User: The target is an archaeal Roadblock/LAMTOR2 domain-containing protein, possibly just one domain of it, and the binder is a 63-residue minibinder. Where do they meet?

Target: MLQRLVGSFCRIPGVISSTLLDANGLYLVGVVSSNEIAPSLDGVKDTMGRAQMIASEHDLGRFDQLWFENNQSNTLMSQISSGYSLIIKCDSTPNLGLLRHEIERAKPVFAQLI

Starting binder: GFLELELVRVDGKLRATRMAYNGVDYDSAVVVKSTPDELALKLHTDDPDPDIPKYARLIFKRN

Predicted complex (target, then binder):
Amino acid sequence: MLQRLVGSFCRIPGVISSTLLDANGLYLVGVVSSNEIAPSLDGVKDTMGRAQMIASEHDLGRFDQLWFENNQSNTLMSQISSGYSLIIKCDSTPNLGLLRHEIERAKPVFAQLI
Amino acid sequence: GFLELELVRVDGKLRATRMAYNGVDYDSAVVVKSTPDELALKLHTDDPDPDIPKYARLIFKRN
Repeated sequence: MLQRLVGSFCRIPGVISSTLLDANGLYLVGVVSSNEIAPSLDGVKDTMGRAQMIASEHDLGRFDQLWFENNQSNTLMSQISSGYSLIIKCDSTPNLGLLRHEIERAKPVFAQLI
Repeated sequence: GFLELELVRVDGKLRATRMAYNGVDYDSAVVVKSTPDELALKLHTDDPDPDIPKYARLIFKRN
């Protein structure tokens, strides 16, 4: 069931891969779209940890998401329940509003399955 | 990745004074949304390296 939920994001146009990491940053589940190569996740957990520290230092609440946008690809890093993380790679033309909406809609389901 | 962000309040409004990612300075930051429930920042760099992300968005939830 968890792999099916994580993989569901790959049906969204423009999504190249969808990966779930546990609270320690370890790979749990990943789905890569047809004809794509599994992306490197180096530095992702450290970056998200830094964002959380910034949130605490400036009293911003909790870190939720970080999006990096490049001419050729986009990376979305989202907090999930229990300190788990969802990492989505996209090509240069994703519907980011739809993707964000689908992630928010999925968060309660993630909470049930983790 | 090494993320740095410094914020101040100017006239009651939140403003970013320094942002960097992996040693690359993002030379502008805009508060895109600031509500009781959410803070969203958009950052931009003119760094010519095609491997450096041109834009970044940071989203924080309040509560």

Model: The site combines a target helix, carrying Thr47, Arg50, Ala51 and Ile54, with the target strand from Arg62 to Glu69. The binder's first strand lies against the helix, and its fifth pairs with the target strand through backbone hydrogen bonds. All structures and binding effects here are computed, with nothing measured. Each mutant is compared with the parent, the best design so far.

User: What does valine in place of Ile52 do? That binder loop residue only grazes the target's Asn70.

Model: The mutant ranks about the same, so the parent stays. Valine also just brushes that asparagine, and the missing carbon probably contributes little.

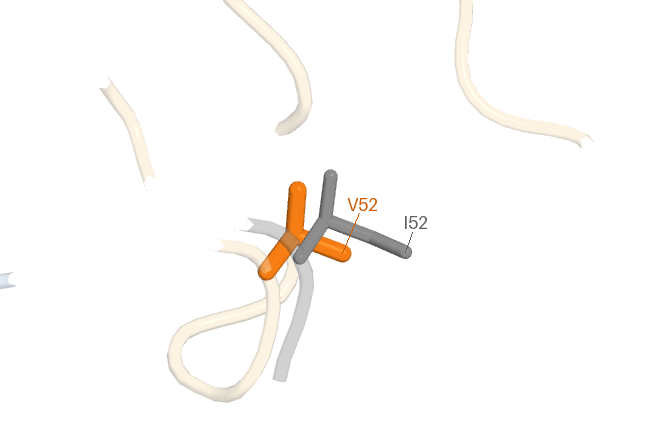
Valine in place of Ile52, with the old side chain gray and the new one orange; target residues, otherwise blue, are too distant to appear. Dashes in these pictures mark polar contacts in a single prediction; the text counts only contacts that most of the models share.

User: And aspartate in place of Glu4, a first-strand residue in faint contact with the target's Ile54?

Model: Predicted binding hardly changes. Aspartate forms a salt bridge with the target's Arg50, but binder Gly1 and Leu5 lose hydrogen bonds to the helix, which may cancel the gain.

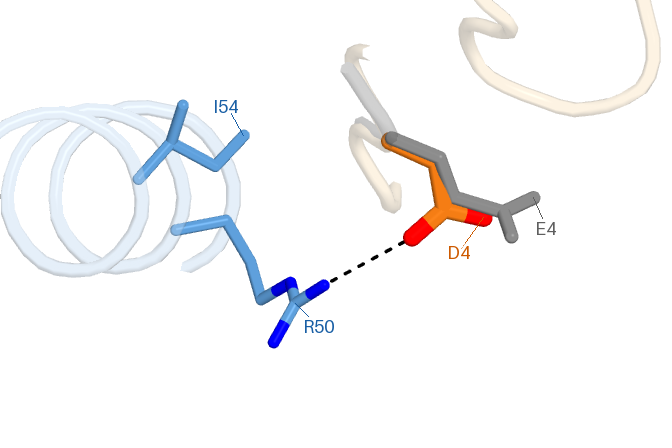
Aspartate in place of Glu4, beside target Arg50 and Ile54.

User: Binder Leu5 rests on the target's Ile54 and makes a backbone hydrogen bond to its His58. What about glutamine there?

Model: The modelled interaction gets weaker. Glutamine still meets the isoleucine, but the hydrogen bond goes, as does binder Leu7's contact with target Leu60. A polar amide probably suits this greasy patch less well.

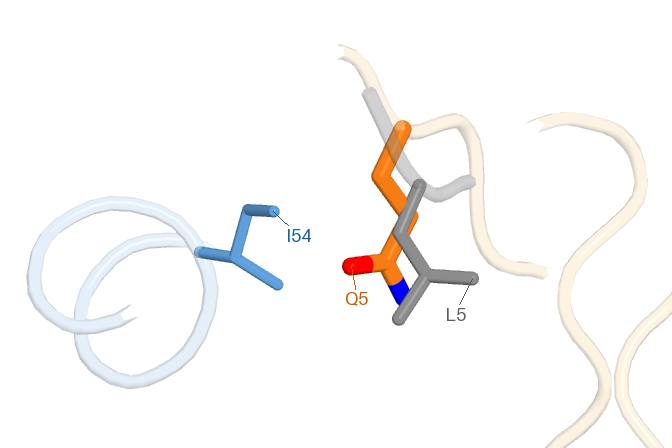
Glutamine in place of Leu5, beside target Ile54.

User: How does tryptophan in place of Tyr55 fare? This fifth-strand tyrosine lies against the target's Glu69 and pairs with its backbone.

Model: It comes out level with the parent. Tryptophan keeps both interactions, so the larger ring seems to add nothing.

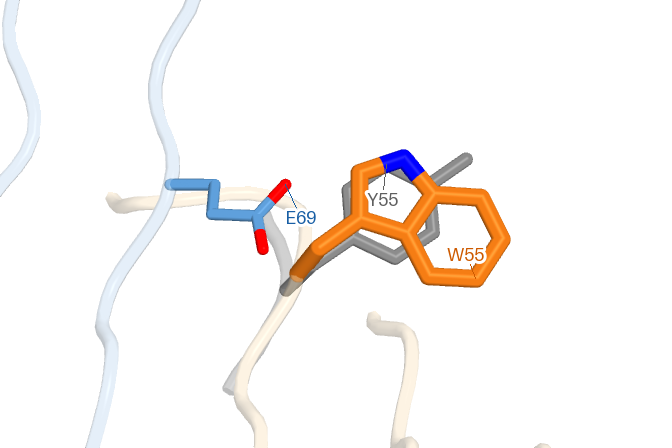
Tryptophan in place of Tyr55, beside target Glu69.

User: Suppose we combine asparagine in place of Phe2, valine in place of Ile52 and valine in place of Tyr55. Phe2, in the binder's opening loop, leans on the target's Arg50.

Model: This mutant ranks better and becomes the parent. Binder Asn2 scarcely reaches that arginine, Val52 grazes target Asn70, and Val55 keeps the interactions with target Glu69. The contacts don't explain the gain, and no single replacement can take the credit.

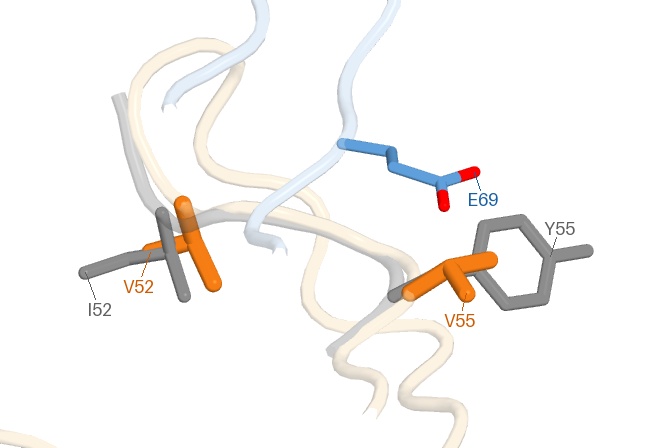
Valines in place of Tyr55 and Ile52, with target Glu69.

User: What about valine in place of Leu3, arginine in place of Val52 and tyrosine in place of Phe60? Binder Leu3 touches the target's Arg50, Ala51 and Ile54, while Phe60, on the fifth strand, nestles among the target's Ala55, Leu60, Arg62 and Phe63.

Model: The prediction puts it far behind. Val3 shifts to the target's Thr47 and Phe68, Arg52 stays peripheral, and Tyr60 hydrogen-bonds to the backbone of target Ala51. Burying a hydroxyl or shortening the leucine could be costly, but their effects aren't separated.

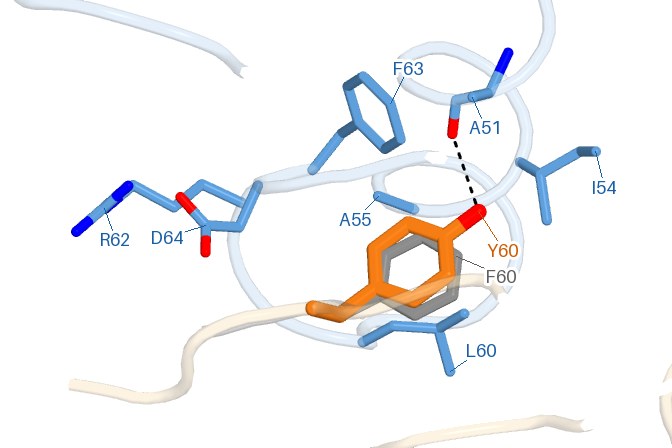
Tyrosine in place of Phe60, among target residues including Ala51, Ala55, Leu60 and Phe63.

User: Tyr21, on the binder's second strand, touches the target's Thr47 and Phe68. Does phenylalanine in its place matter?

Model: The ranking barely moves. Phenylalanine keeps the same partners, suggesting that the hydroxyl is dispensable.

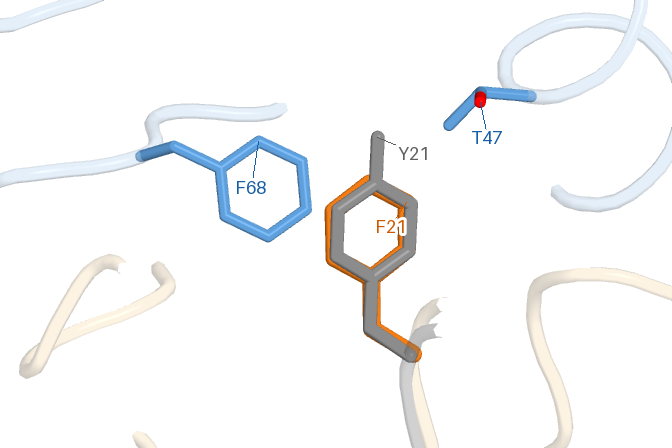
Phenylalanine in place of Tyr21, with target Thr47 and Phe68.

User: And aspartate in place of Lys61? The lysine pairs with the backbone of target Arg62, touches target Asp64 and sits near the positive target Arg100.

Model: The modelled interaction is about as strong as before. Aspartate keeps the pairing, removes the like-charge approach and forms a salt bridge with target Arg62. Competition from water may limit what those charges contribute.

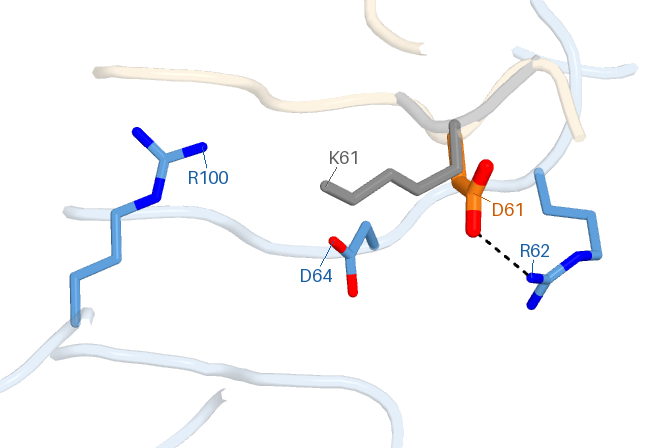
Aspartate in place of Lys61, with target Arg62, Asp64 and Arg100.

User: What happens with valine in place of Phe60, whose ring sits between the target's helix and strand?

Model: It is predicted to impair binding. Valine still touches the target's Leu60, Arg62 and Phe63 but no longer reaches its Ala55, probably leaving the pocket underfilled.

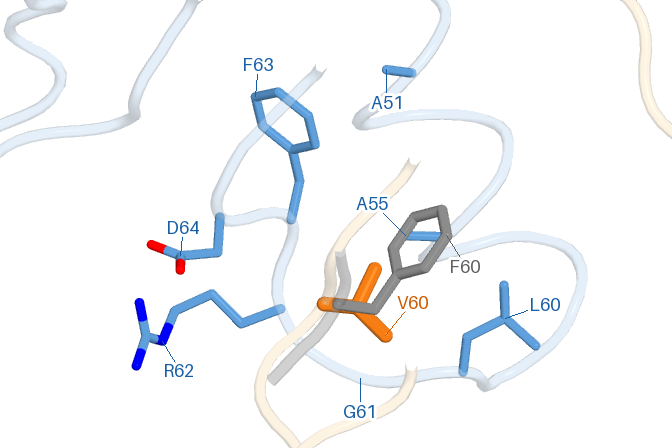
Valine in place of Phe60, among target residues including Ala55, Leu60, Arg62 and Phe63.

User: Consider aspartate in place of Glu6, glycine in place of Ala29 and histidine in place of Asp47. None of these binder residues has a lasting target contact.

Model: The mutant ties with the parent, more or less, and isn't kept. The new residues don't engage the target either. Binder Gly1 loses its hydrogen bonds to the target's Gly43 and Thr47, apparently at little cost.

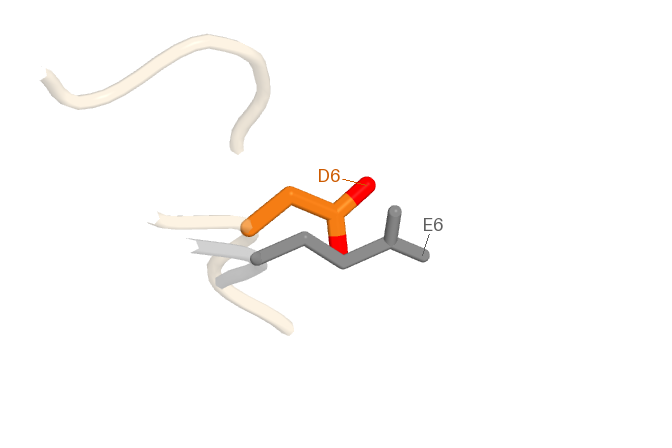
Aspartate in place of Glu6, with no target residue near enough to draw.

User: How about phenylalanine in place of Tyr21, glutamate in place of Ala56 and phenylalanine in place of Leu58? On the fifth strand, Ala56 touches the target's Phe68, and Leu58 its Phe63 and Leu66.

Model: The modelled interaction gets much weaker. Glu56 lands near the target's like-charged Glu69, which loses its backbone pairing with binder Val55. Phe58 additionally reaches the target's Ala51 and Ile54, while Phe21 loses target Thr47. Since Phe21 alone is neutral, repulsion or crowding along the strand is the likelier cause.

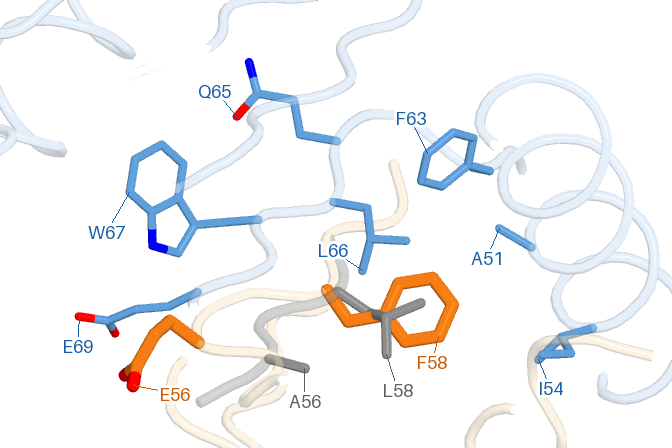
Phenylalanine in place of Leu58 and glutamate in place of Ala56, with target residues including Phe63, Leu66, Trp67 and Glu69.

User: Take glutamine in place of Leu39, arginine in place of Val52 and leucine in place of Pro53. Fourth-strand Leu39 contacts the target's Leu60, and the loop's Pro53 sits on the target's Phe68.

Model: That ranks far worse. Gln39 nearly lets go of the leucine, Arg52 only skims the target's Glu69 and Asn70, and Leu53 meets its Phe68 and Glu69. Lost hydrophobic contact and a looser loop could both contribute.

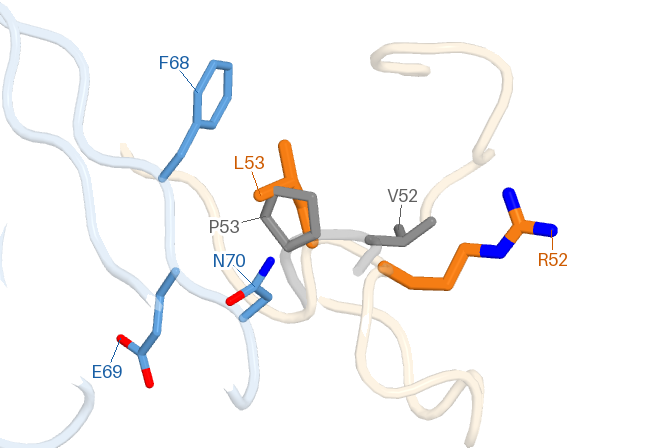
Leucine in place of Pro53 and arginine in place of Val52, with target Phe68, Glu69 and Asn70.

User: What of threonine in place of Pro53, alanine in place of Val55 and methionine in place of Leu58, all of which lie along the target strand?

Model: Together they are predicted to impair binding greatly. Thr53 and Ala55 keep the old partners, while Met58 holds target Leu66 but trades target Phe63 for Ala51. Added flexibility might unsettle the paired strand, though the blame can't be assigned.

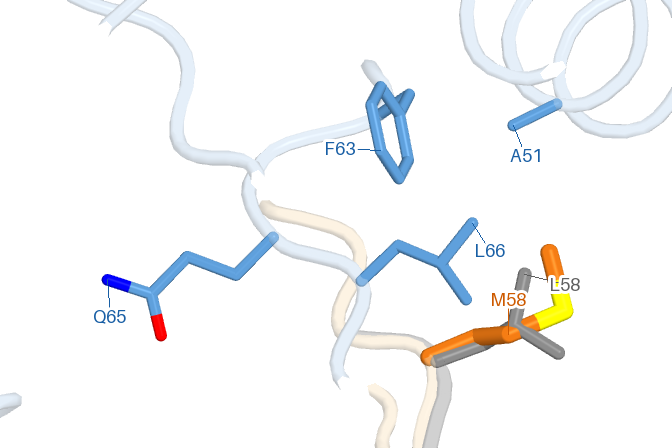
Methionine in place of Leu58, with target Ala51, Phe63, Gln65 and Leu66.

User: And tyrosine in place of Leu3, which fits against the target's Ala51 and Ile54?

Model: This one comes out behind in the prediction. Tyrosine lies on the target's Thr47, Arg50 and Ile54, giving up its Ala51 and a backbone hydrogen bond to its Arg50. The ring may be too bulky for leucine's niche.

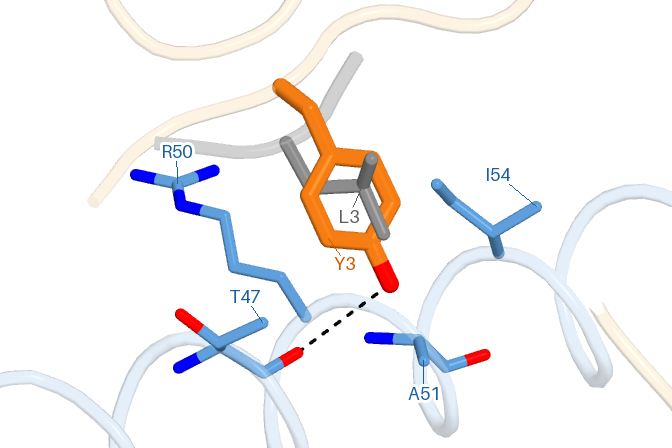
Tyrosine in place of Leu3, with target Thr47, Arg50, Ala51 and Ile54.

User: What does leucine in place of Pro53 do alone, at the contact with target Phe68?

Model: It ranks worse, although leucine keeps that contact and adds target Asn70. Proline's rigidity may shape the loop entering the fifth strand. The drop is smaller than with Gln39 and Arg52 included, so one or both probably add harm.

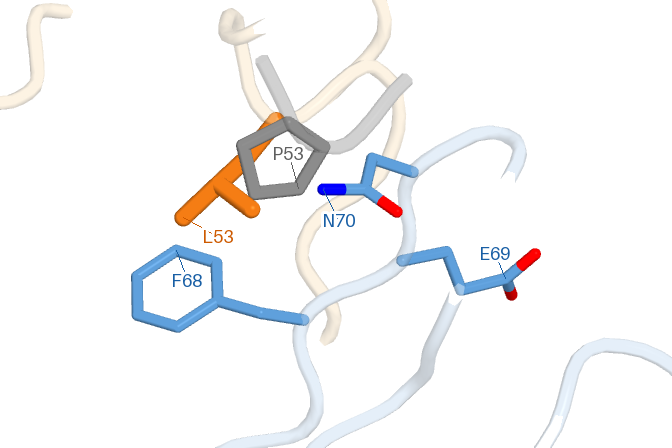
Leucine in place of Pro53, with target Phe68, Glu69 and Asn70.

User: Lys42, on the binder's fourth strand, has no consistent target contact. What about leucine in its place?

Model: The modelled interaction gets stronger, making this the parent. Leucine doesn't engage the target either, but binder Asn2 now touches the target's Asp46 and hydrogen-bonds to its Thr47, while binder Gly1 loses its bonds. The effect seems indirect, perhaps through the binder's own sheet.

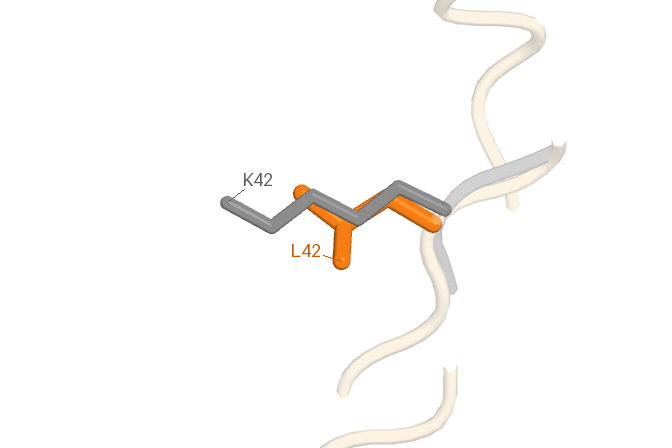
Leucine in place of Lys42, with no target residue within drawing range.

User: And leucine in place of Ala29, glutamate in place of Val30 and methionine in place of His44? These third- and fourth-strand residues have no regular target partners.

Model: The set is predicted to improve binding and is carried forward. The new side chains also lack target partners. Binder Gly1 regains its hydrogen bonds, and Asn2 leaves the target's Asp46 and Thr47 to bond with its Arg50. A subtle adjustment of the fold is plausible, but no replacement is isolated.

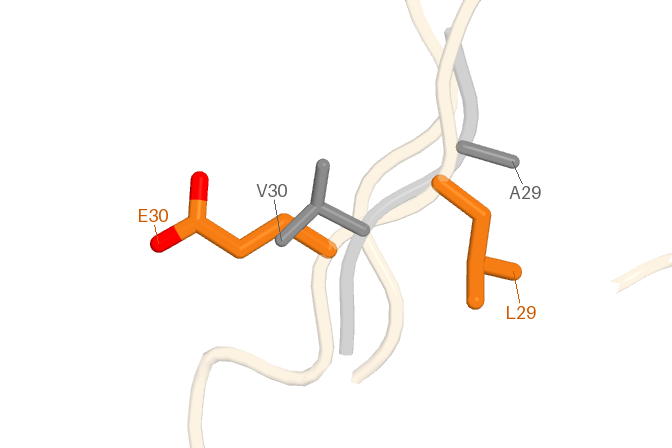
Leucine in place of Ala29 and glutamate in place of Val30, with no target residue close enough to show.

User: What about arginine in place of Val55, which lies against the target's Glu69?

Model: There is no real change in rank, so valine stays. Arginine keeps the backbone pairing, and both it and binder Arg57 gain salt bridges to that glutamate. The cost of ordering long, hydrated side chains may offset the attraction.

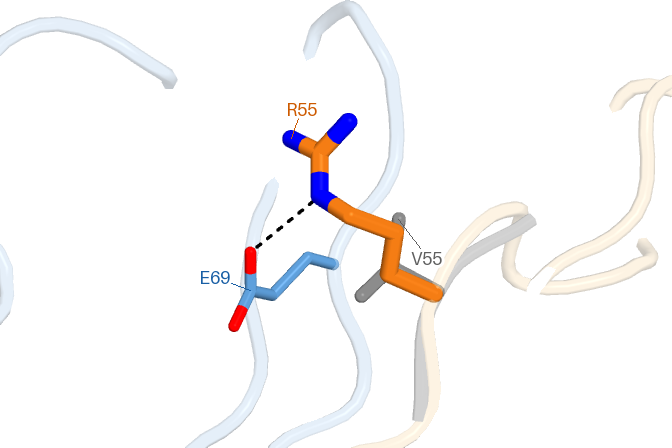
Arginine in place of Val55, beside target Glu69.

User: And glutamate in place of Tyr26, a binder loop residue that just brushes the target's Phe68?

Model: The mutant falls far behind in the prediction. Glutamate finds no stable target partner, and binder Gly1, Leu5 and Arg57 lose contacts, though Leu3 and Leu7 gain some. Tyrosine's faint contact hardly explains so large a loss; it may instead support the binder's fold.

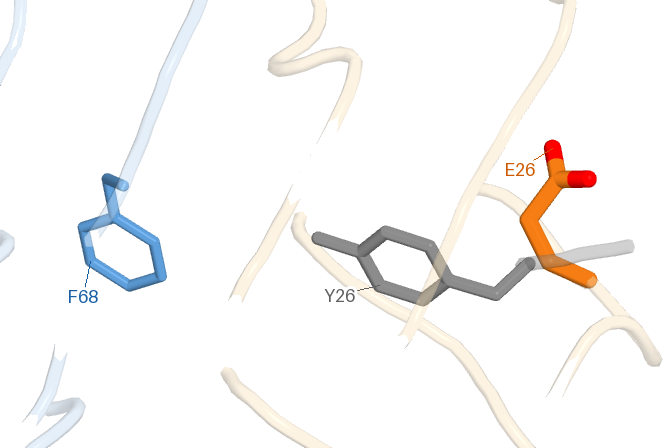
Glutamate in place of Tyr26, with target Phe68.

User: Which design is best overall?

Model: It carries asparagine in place of Phe2, leucines in place of Ala29 and Lys42, glutamate in place of Val30, methionine in place of His44, and valines in place of Ile52 and Tyr55. It ranks far better than the start, and its interface is predicted with confidence.

Final binder: GNLELELVRVDGKLRATRMAYNGVDYDSLEVVKSTPDELALLLMTDDPDPDVPKVARLIFKRN

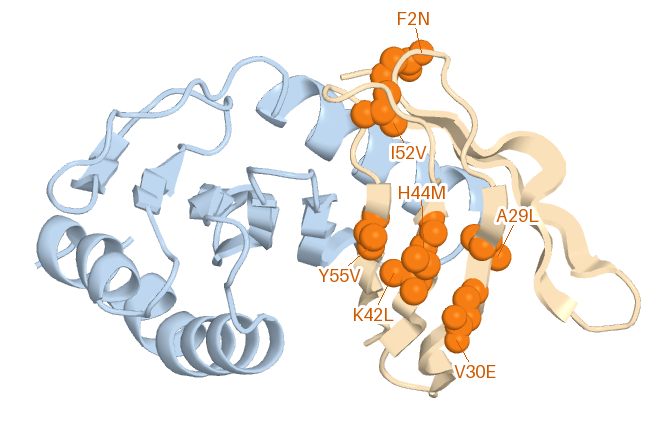
The final complex, with the target pale blue, the binder pale orange and side chains that differ from the start as orange spheres.

User: So what does this target want from a binder?

Model: The predictions favor a binder strand, Lys54 to Lys61, paired with the target's Arg62 to Glu69 and flanked by well-fitted hydrophobic side chains. They prefer phenylalanine at binder position 60, between the target's helix and strand, leucines at 3 and 5 against the helix, proline at 53 on target Phe68, and tyrosine over glutamate at 26. Either tyrosine or phenylalanine serves at 21. Binder Leu39, Ala56 and Leu58 also look worth keeping, though that evidence comes only from combined replacements.

Binder position 55 tolerates varied side chains, and new salt bridges from 4, 55 or 61 bring no predicted gain, whereas some replacements away from the interface, such as leucine at 42, do. The predictions argue against adding polarity to the hydrophobic contacts, shrinking binder Phe60, enlarging Leu3 and, more tentatively, putting an acid at position 56 beside the target's Glu69.